User: The target is an Lcl C-terminal domain-containing protein from Nitrospinota: MRILAIGLIIWLSMASSVWADCTKEEVCSMMKTMGHFDILDKCPNAAPLLGECKKVSETRLEDLATPKFVESGDGTVKDTVNHLEWLKAGIRDQKYSLKEAEDLALTAEQSGKTGWRVPTLPELKTLLYNERVANASGQKAWVNPIFDDGRGHYYWTSTTCEKVSVVEDRYQKKLCQQGEQGAWLIHFNIGAIFWHHTTAKNYYVWLVRNSE
The starting nanobody is: QVQLQESGGGLVQAGGSLRLSCAASGRTFDIAAMGWFRKAPGKEREFVAAIILIADITYYADSVKGRFAFSRDNAKNTVYLQMNSLKPEDTAVYYCVARALVVGRVISLDEFDYWGQGTQVTVSS

Here is the predicted structure of the unmutated complex.
């Protein structure tokens, strides 16, 4: 727990077991510096108020700049802003563990090119679109329409527990500390970002390379 | 926009069982995860169990693993917590919690956007 003296200053009576009602404004202010469970310990009436707060600060990995995608006509898409080149479609011939996805990338020569790899989470996030877009079959996904299809399950990223201190999720951090590895995934049908054990053979691969 | 309604709490003797239910209503297609948190007097809040709904992956706190079983009924937007072999230390207010789906936001098991009002579970010795 990293919520410390600020909460104490705001609530001088918090050291006792006395419960107090809080206003929406107080709850939303506390969300800037406290986690939801810490707020509930201080303000039992906060539960219905937490969902009513406007945008609150989240600790996140750094996002890349907004991409500018240009189709190359050879089955790839270039991001001219971040200097990346993507396969136009994810690889969905089978499901992979992260290790298997990385091994696939090392030998991949799609579109007559080499240097393919599993993207990082910030990189794969650039494929997310701000609207759900239907494909020709009427299936909707949050993938940029320049790409062929992002539907289905999660796609691996290479973003793991490289530094435990930057892992935001307590349970992924615990997994990493116990010697197992988790990696982040994106599910483009719903736009969700989640993590799972790198040994799970459950997810697809979307290859990227540095563009020249 | 999402309301969580809990039921199934009560008083039970040690070794007994209870089943908690939490029904979600409102904009339920926007829910990415659901779970249970508990708070005992004088103790810090404790994660109990959660499911990432779209991945069908369930997590348990070490203190309840093997004794508690999480399940769901997608048609009713309801999750259940079967609590077996109950101990006095399981005495707490149990909160149903839910995590909203936001495009590009990480689904975290540390942060939940919606809470139920809590239901008391009391385990007597």
């Amino acid at each position: 727990m990293r919520i410390l003296a600020i909460g104490l200053i705001i609530w001088l009576s918090m050291a006792s077991s006395v419960w107090a009602d809080c206003t929406k404004e107080e709850v939303c202010s506390m969300m800037k510096t406290m986690g939801h469970f810490d707020i509930l310990d201080k303000c039992p009436n906060a539960a219905p108020l937490l969902g009513e707060c406007k945008k609150v600060s989240e600790t996140r990995l750094e996002d890349l700049a907004t991409p500018k995608f240009v189709e190359s006509g050879d089955g790839t898409v270039k991001d001219t802003v971040n200097h990346l080149e993507w396969l136009k479609a994810g690889i969905r011939d089978q499901k992979y563990s992260l290790k298997e996805a990385e091994d696939l990338a090392l030998t991949a020569e799609q579109s007559g090119k080499t240097g393919w790899r599993v993207p990082t989470l910030p990189e794969l996030k650039t494929l997310l679109y701000n609207e759900r877009v239907a494909n020709a079959s009427g299936q909707k996904a949050w993938v940029n329409p320049i790409f062929d299809d992002g539907r289905g399950h999660y796609y691996w990223t290479s973003t793991t527990c490289e530094k435990v201190s930057v892992v935001e999720d307590r349970y992924q951090k615990k997994l990493c500390q116990q010697g197992e590895q988790g990696a982040w995934l994106i599910h483009f049908n719903i736009g969700a970002i989640f993590w799972h054990h790198t040994t799970a053979k459950n997810y697809y691969v979307w290859l990227v390379r540095n563009s020249e | 926009q999402v309301q969580l309604q809990e039921s199934g709490g009560g008083l039970v003797q040690a070794g007994g069982s209870l089943r908690l239910s939490c029904a979600a209503s409102g904009r339920t297609f926007d829910i990415a995860a659901m779970g249970w948190f508990r708070k005992a007097p004088g103790k810090e809040r404790e994660f109990v169990a959660a499911i990432i709904l779209i991945a069908d992956i369930t997590y348990y706190a070490d203190s309840v693993k093997g004794r508690f079983a999480f399940s769901r009924d997608n048609a009713k937007n309801t999750v259940y917590l079967q609590m077996n072999s109950l101990k006095p230390e399981d005495t707490a207010v149990y909160y149903c919690v839910a995590r909203a789906l936001v495009v590009g936001r990480v689904i975290s098991l540390d942060e939940f956007d919606y809470w139920g009002q809590g239901t008391q579970v009391t385990v007597s010795s």
Where do they meet?

Model: CDR2 and CDR3 cover target strands around Y154, W184 and G191 to H196, while the framework meets helices at target F37 and Y171. Numbering is sequential along each chain, not an antibody scheme. All structures and binding changes here are computed, not measured.

User: What do the nanobody mutations V106F and D113N do?

Model: V106 rests against target W184 and I193, and D113 shares a backbone hydrogen bond with target G51. Predicted binding is reduced, so the parent sequence stays. The mutant has no reliable placement, leaving the cause unclear.

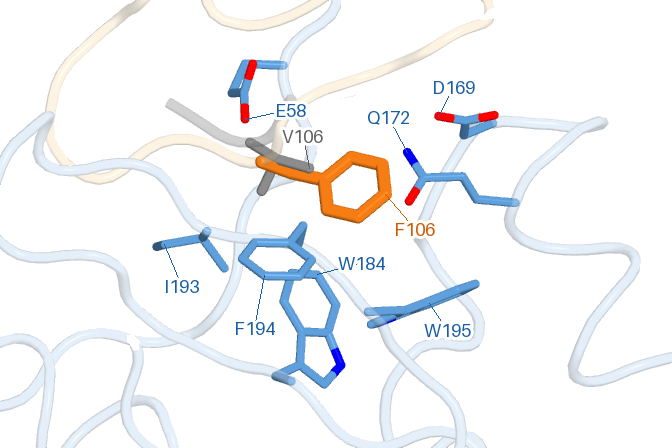
V106F near target W184 and I193, with the old side chain gray, the new one orange and target residues blue. The close-ups each come from a single predicted structure, whose polar contacts are dashed; a bond that most other predictions lack is treated as absent in the text.

User: What about V106P with S108T?

Model: V106 has those same contacts, and S108 hydrogen-bonds to target D169. Predicted binding is greatly improved, and this becomes the parent sequence. The nanobody shifts: P106 keeps valine's partners and adds target T59, T108 only grazes W184, and some contacts elsewhere disappear. Proline may stiffen CDR3 favorably, though neither mutation is tested alone.

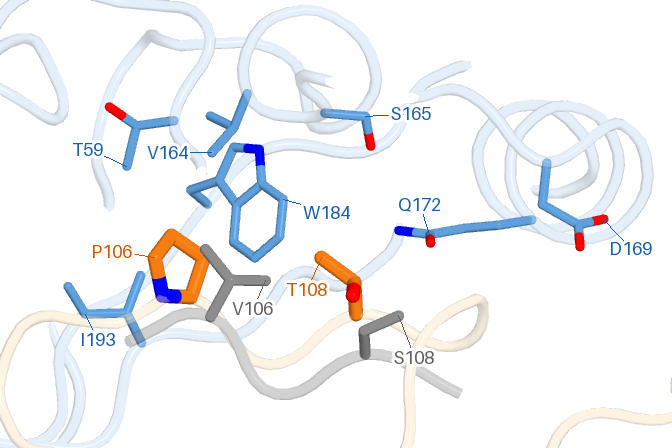
V106P and S108T near target T59, D169, W184 and I193.

User: And Y59N with V103Y?

Model: Y59 lies against target W195 and hydrogen-bonds to its backbone; V103 touches target W142 and G191. This mutant is predicted to bind much more weakly. No dependable pose emerges, but asparagine may sacrifice aromatic packing, or tyrosine may crowd the loop.

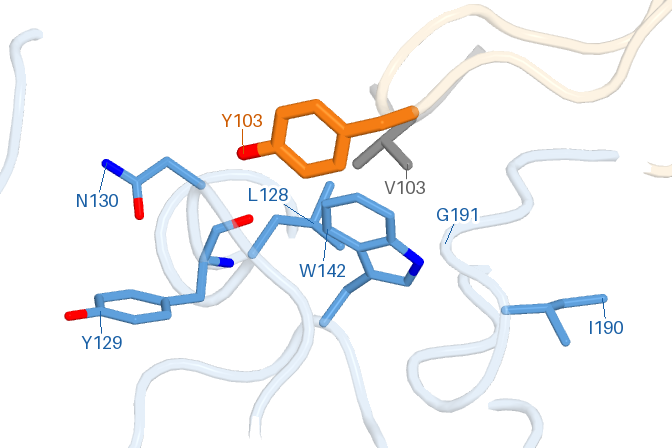
V103Y near target L128, W142 and G191.

User: How do E111H and F112K fare?

Model: E111 only brushes target E58, as F112 does target H36 and K55. Predicted binding is sharply reduced, and the placement is uncertain. Such light contacts do not explain the loss.

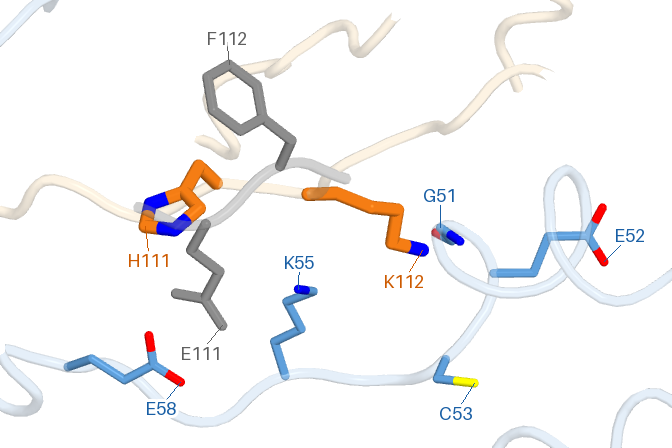
E111H and F112K, overlaid on the parent's pose, near target K55 and E58.

User: What happens with I107R and D110E?

Model: I107 pairs its backbone with target I193 and contacts F194, while D110 sits against target D169. Much weaker binding is predicted, without a trustworthy pose. Arginine's charge may suit this hydrophobic strand poorly, although the longer glutamate could also contribute.

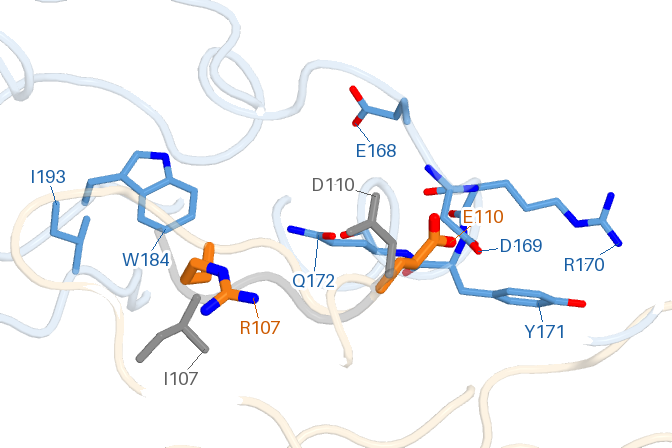
I107R and D110E, overlaid on the parent's pose, near target D169 and I193.

User: And P106L with D110I?

Model: P106 touches target T59, W184 and I193, and D110 touches target D169. Predicted binding is reduced. Leucine keeps proline's partners, and I110 adds target E168 and R170, so lost packing is no explanation. The loop may miss proline's rigidity, or isoleucine may suit its charged neighbors poorly.

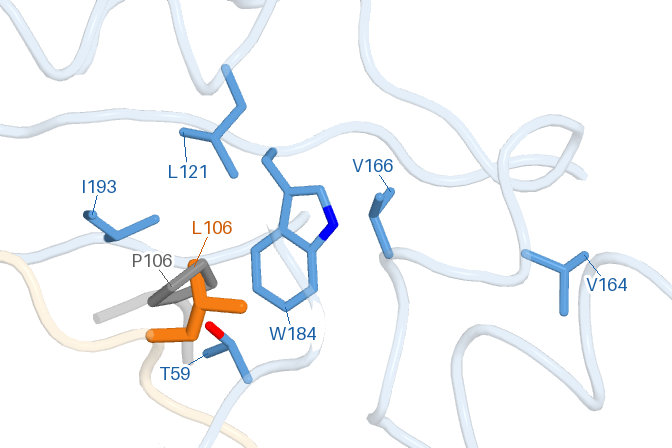
P106L near target T59, W184 and I193.

User: What about I57Q with V103W?

Model: I57 in CDR2 rests on target F194 and H196; V103 meets target W142 and G191. The mutant is predicted to bind more weakly. Q57 hydrogen-bonds to H196 and W103 additionally reaches target L128 and Y129, but the nanobody shifts and its Y59 loses the bond to target W195. The gains may not repay the disturbed CDR2 contacts.

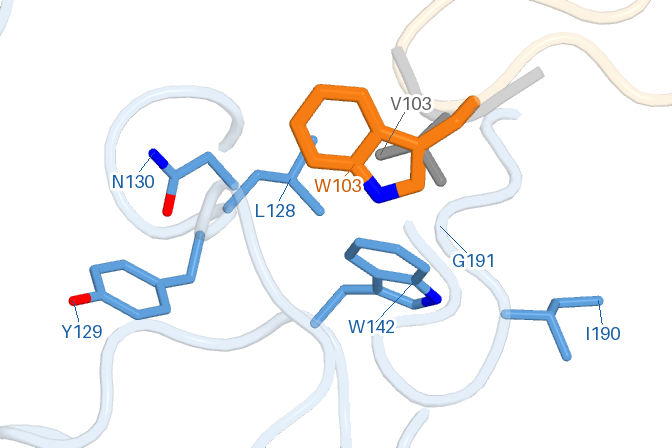
V103W near target L128, Y129, W142 and G191.

User: What do V103L and G104E do?

Model: Beside V103 and its contacts with target W142 and G191, the G104 backbone hydrogen-bonds to target K125. Predicted binding is greatly reduced, with no reliable arrangement. This stretch of CDR3 may need glycine's flexibility or lack room for larger residues.

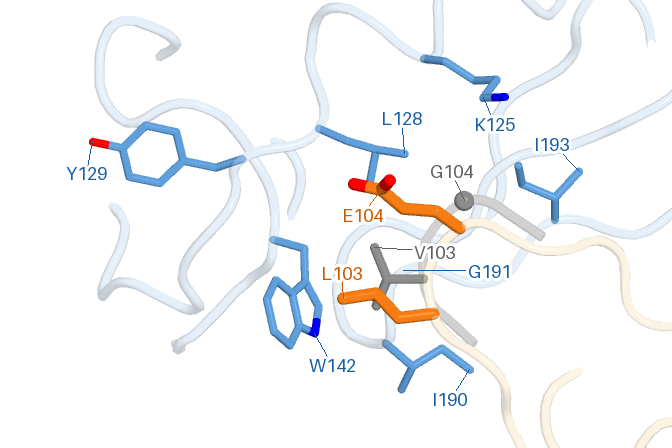
V103L and G104E near target K125, W142 and G191.

User: And R105D with L109K?

Model: R105 skims target I193, and L109 lightly touches target Q172, L175 and W195. The pair is predicted to bind far more weakly, and its pose is unresolved. Both mutations alter CDR3's charges, but the contacts offer no clear cause.

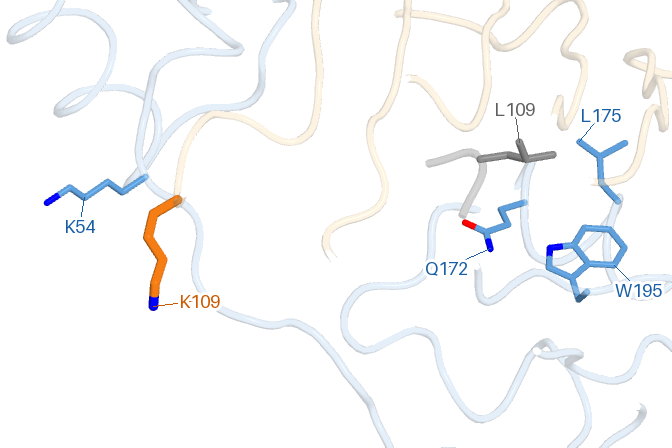
L109K, overlaid on the parent's pose, near target Q172, L175 and W195.

User: How about G104W with P106Q?

Model: G104 bonds through its backbone to target K125, while P106 nestles against target T59, W184 and I193. Predicted binding is strongly reduced. There is no dependable structure, but replacing both glycine and proline plausibly changes the loop's shape.

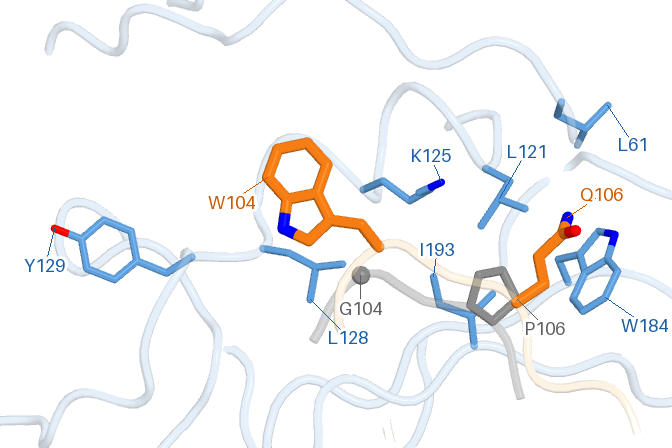
G104W and P106Q near target K125, W184 and I193.

User: What comes of I57L and L109G?

Model: I57 contacts target F194 and H196, and L109 grazes target Q172, L175 and W195. Binding is predicted to be much weaker, with no convincing placement. Leucine's different branching may fit poorly, or glycine may loosen CDR3.

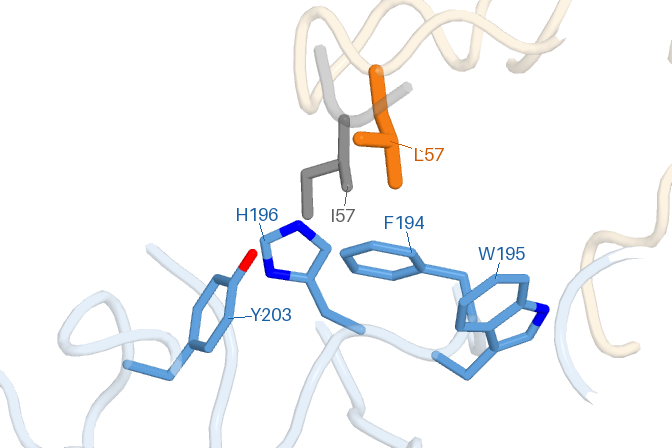
I57L near target F194, W195 and H196.

User: And L101R with E111Y?

Model: L101 lies on target I190 and A192, while E111 brushes target E58. Predicted binding is reduced. In a shifted pose, R101 keeps I190 and bonds to its backbone but leaves A192; Y111 only skims target M31, H36 and K55. Nanobody Y59 loses its bond to target W195, and nanobody I107 leaves target F194, suggesting poorer seating on the strands.

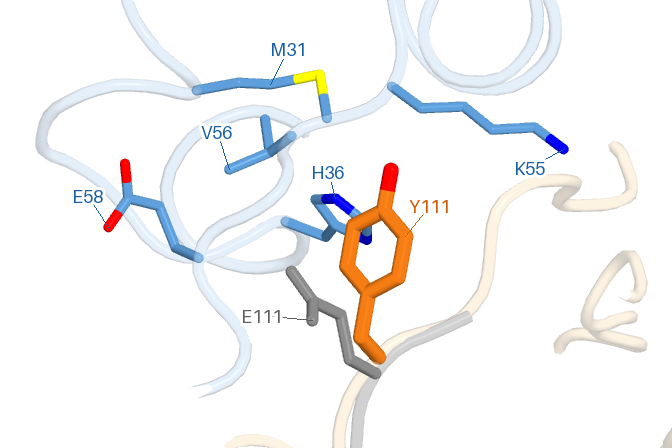
E111Y near target M31, H36, K55 and E58.

User: What about I54F with D110S?

Model: I54 in CDR2 touches target I190 and bonds through its backbone to target Y154; D110 contacts target D169. This mutant is predicted to bind much more tightly and becomes the parent sequence. F54 keeps the bond and spreads across target Y154, H187, I190, A192 and F194, while S110 stays against D169. The ring probably fills this largely hydrophobic patch better, though serine may contribute.

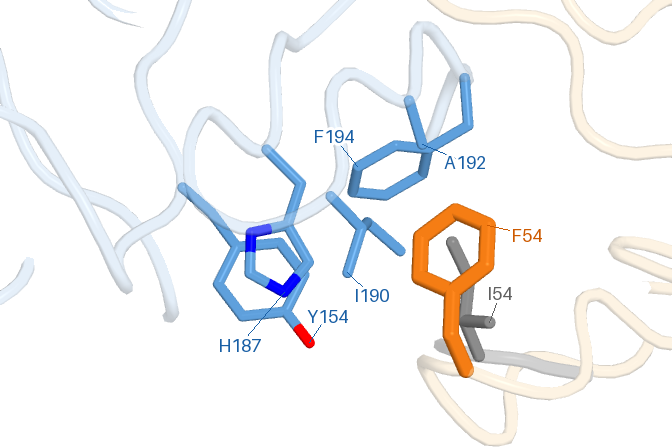
I54F near target Y154, H187, I190, A192 and F194.

User: How do V103S and E111Y fare?

Model: V103 touches target W142 and G191. In this parent, E111 rests against target E58 and T59, hydrogen-bonding to the latter. Predicted binding is greatly reduced. S103 retains only W142, Y111 moves to target H36, and nanobody L109 leaves target W195. Lost packing and lost hydrogen bonds could both matter.

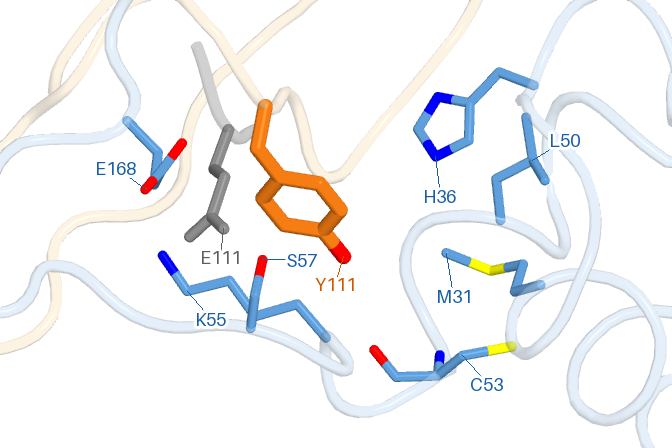
E111Y near target M31, H36 and K55.

User: And F54W with R99L?

Model: F54 occupies the patch around target Y154, and R99 in CDR3 forms a salt bridge with target E58. Far weaker binding is predicted. W54 loses target H187, F194 and the bond to Y154, while L99 finds no stable partner. Tryptophan may be too bulky, but the missing salt bridge is also a candidate.

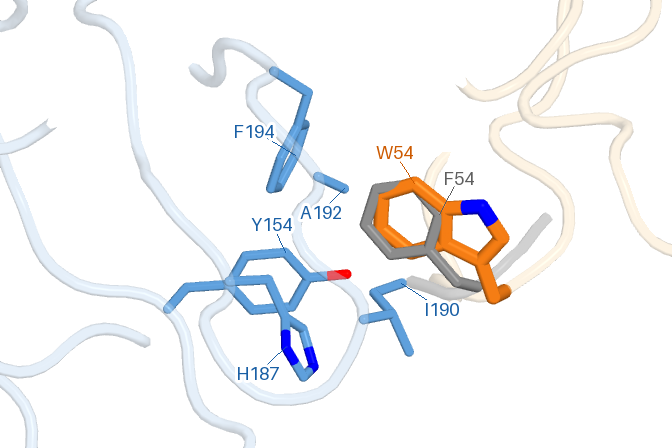
F54W near target Y154, H187, I190, A192 and F194.

User: What do V103P and R105K do?

Model: V103 meets target W142 and G191, and R105 now leans on target E58. Predicted binding is improved, and both mutations are kept. P103 holds valine's partners, while K105 merely grazes target I193. Elsewhere, nanobody T108 gains a hydrogen bond to target D169, and nanobody D62 and L109 reach target Q178 and L175, respectively. Proline may help preshape CDR3, but its effect cannot be separated from lysine's.

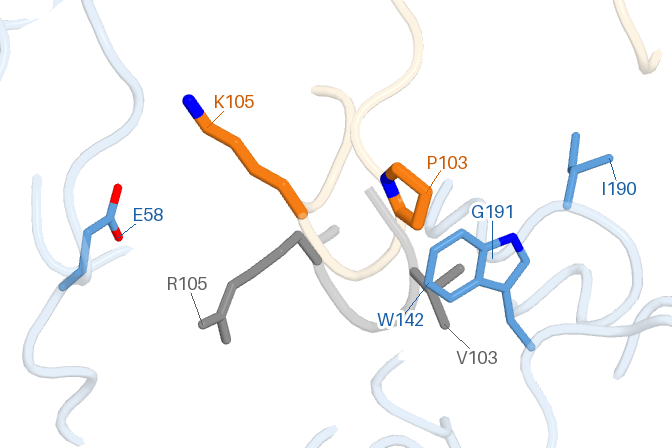
V103P and R105K near target E58, W142, I190 and G191.

User: Which design is best overall, and what does this target want?

Model: The best carries I54F, V103P, R105K, V106P, S108T and D110S, and is predicted to bind far more tightly than the start, with a confidently modelled interface: QVQLQESGGGLVQAGGSLRLSCAASGRTFDIAAMGWFRKAPGKEREFVAAIILFADITYYADSVKGRFAFSRDNAKNTVYLQMNSLKPEDTAVYYCVARALVPGKPITLSEFDYWGQGTQVTVSS

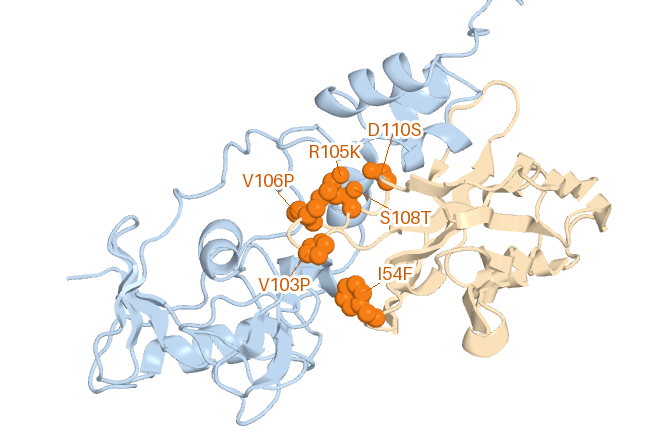
The final complex, with the target pale blue, the nanobody pale orange and mutated side chains as orange spheres.

The predictions favor hydrophobic coverage of the target's strands by nanobody F54, I57, Y59 and L101. In CDR3, they favor compact prolines at 103 and 106, against target W142 and W184, with G104 and I107 pairing backbones with target G191 and I193. Small hydroxyl side chains at 108 and 110 hydrogen-bond to target D169. Framework F37, R45, F47 and W115 cover the target's helices, though no mutant tests them.

Because the mutations come in pairs, individual preferences remain inferences. The predictions disfavor mutants with tryptophan at 54, larger residues at 103, 104 or 106, or positive charges replacing the hydrophobic residues at 101, 107, 109 or 112. They also favor keeping R99 and E111, which can engage target E58 and T59. Extra contacts alone do not ensure tighter predicted binding.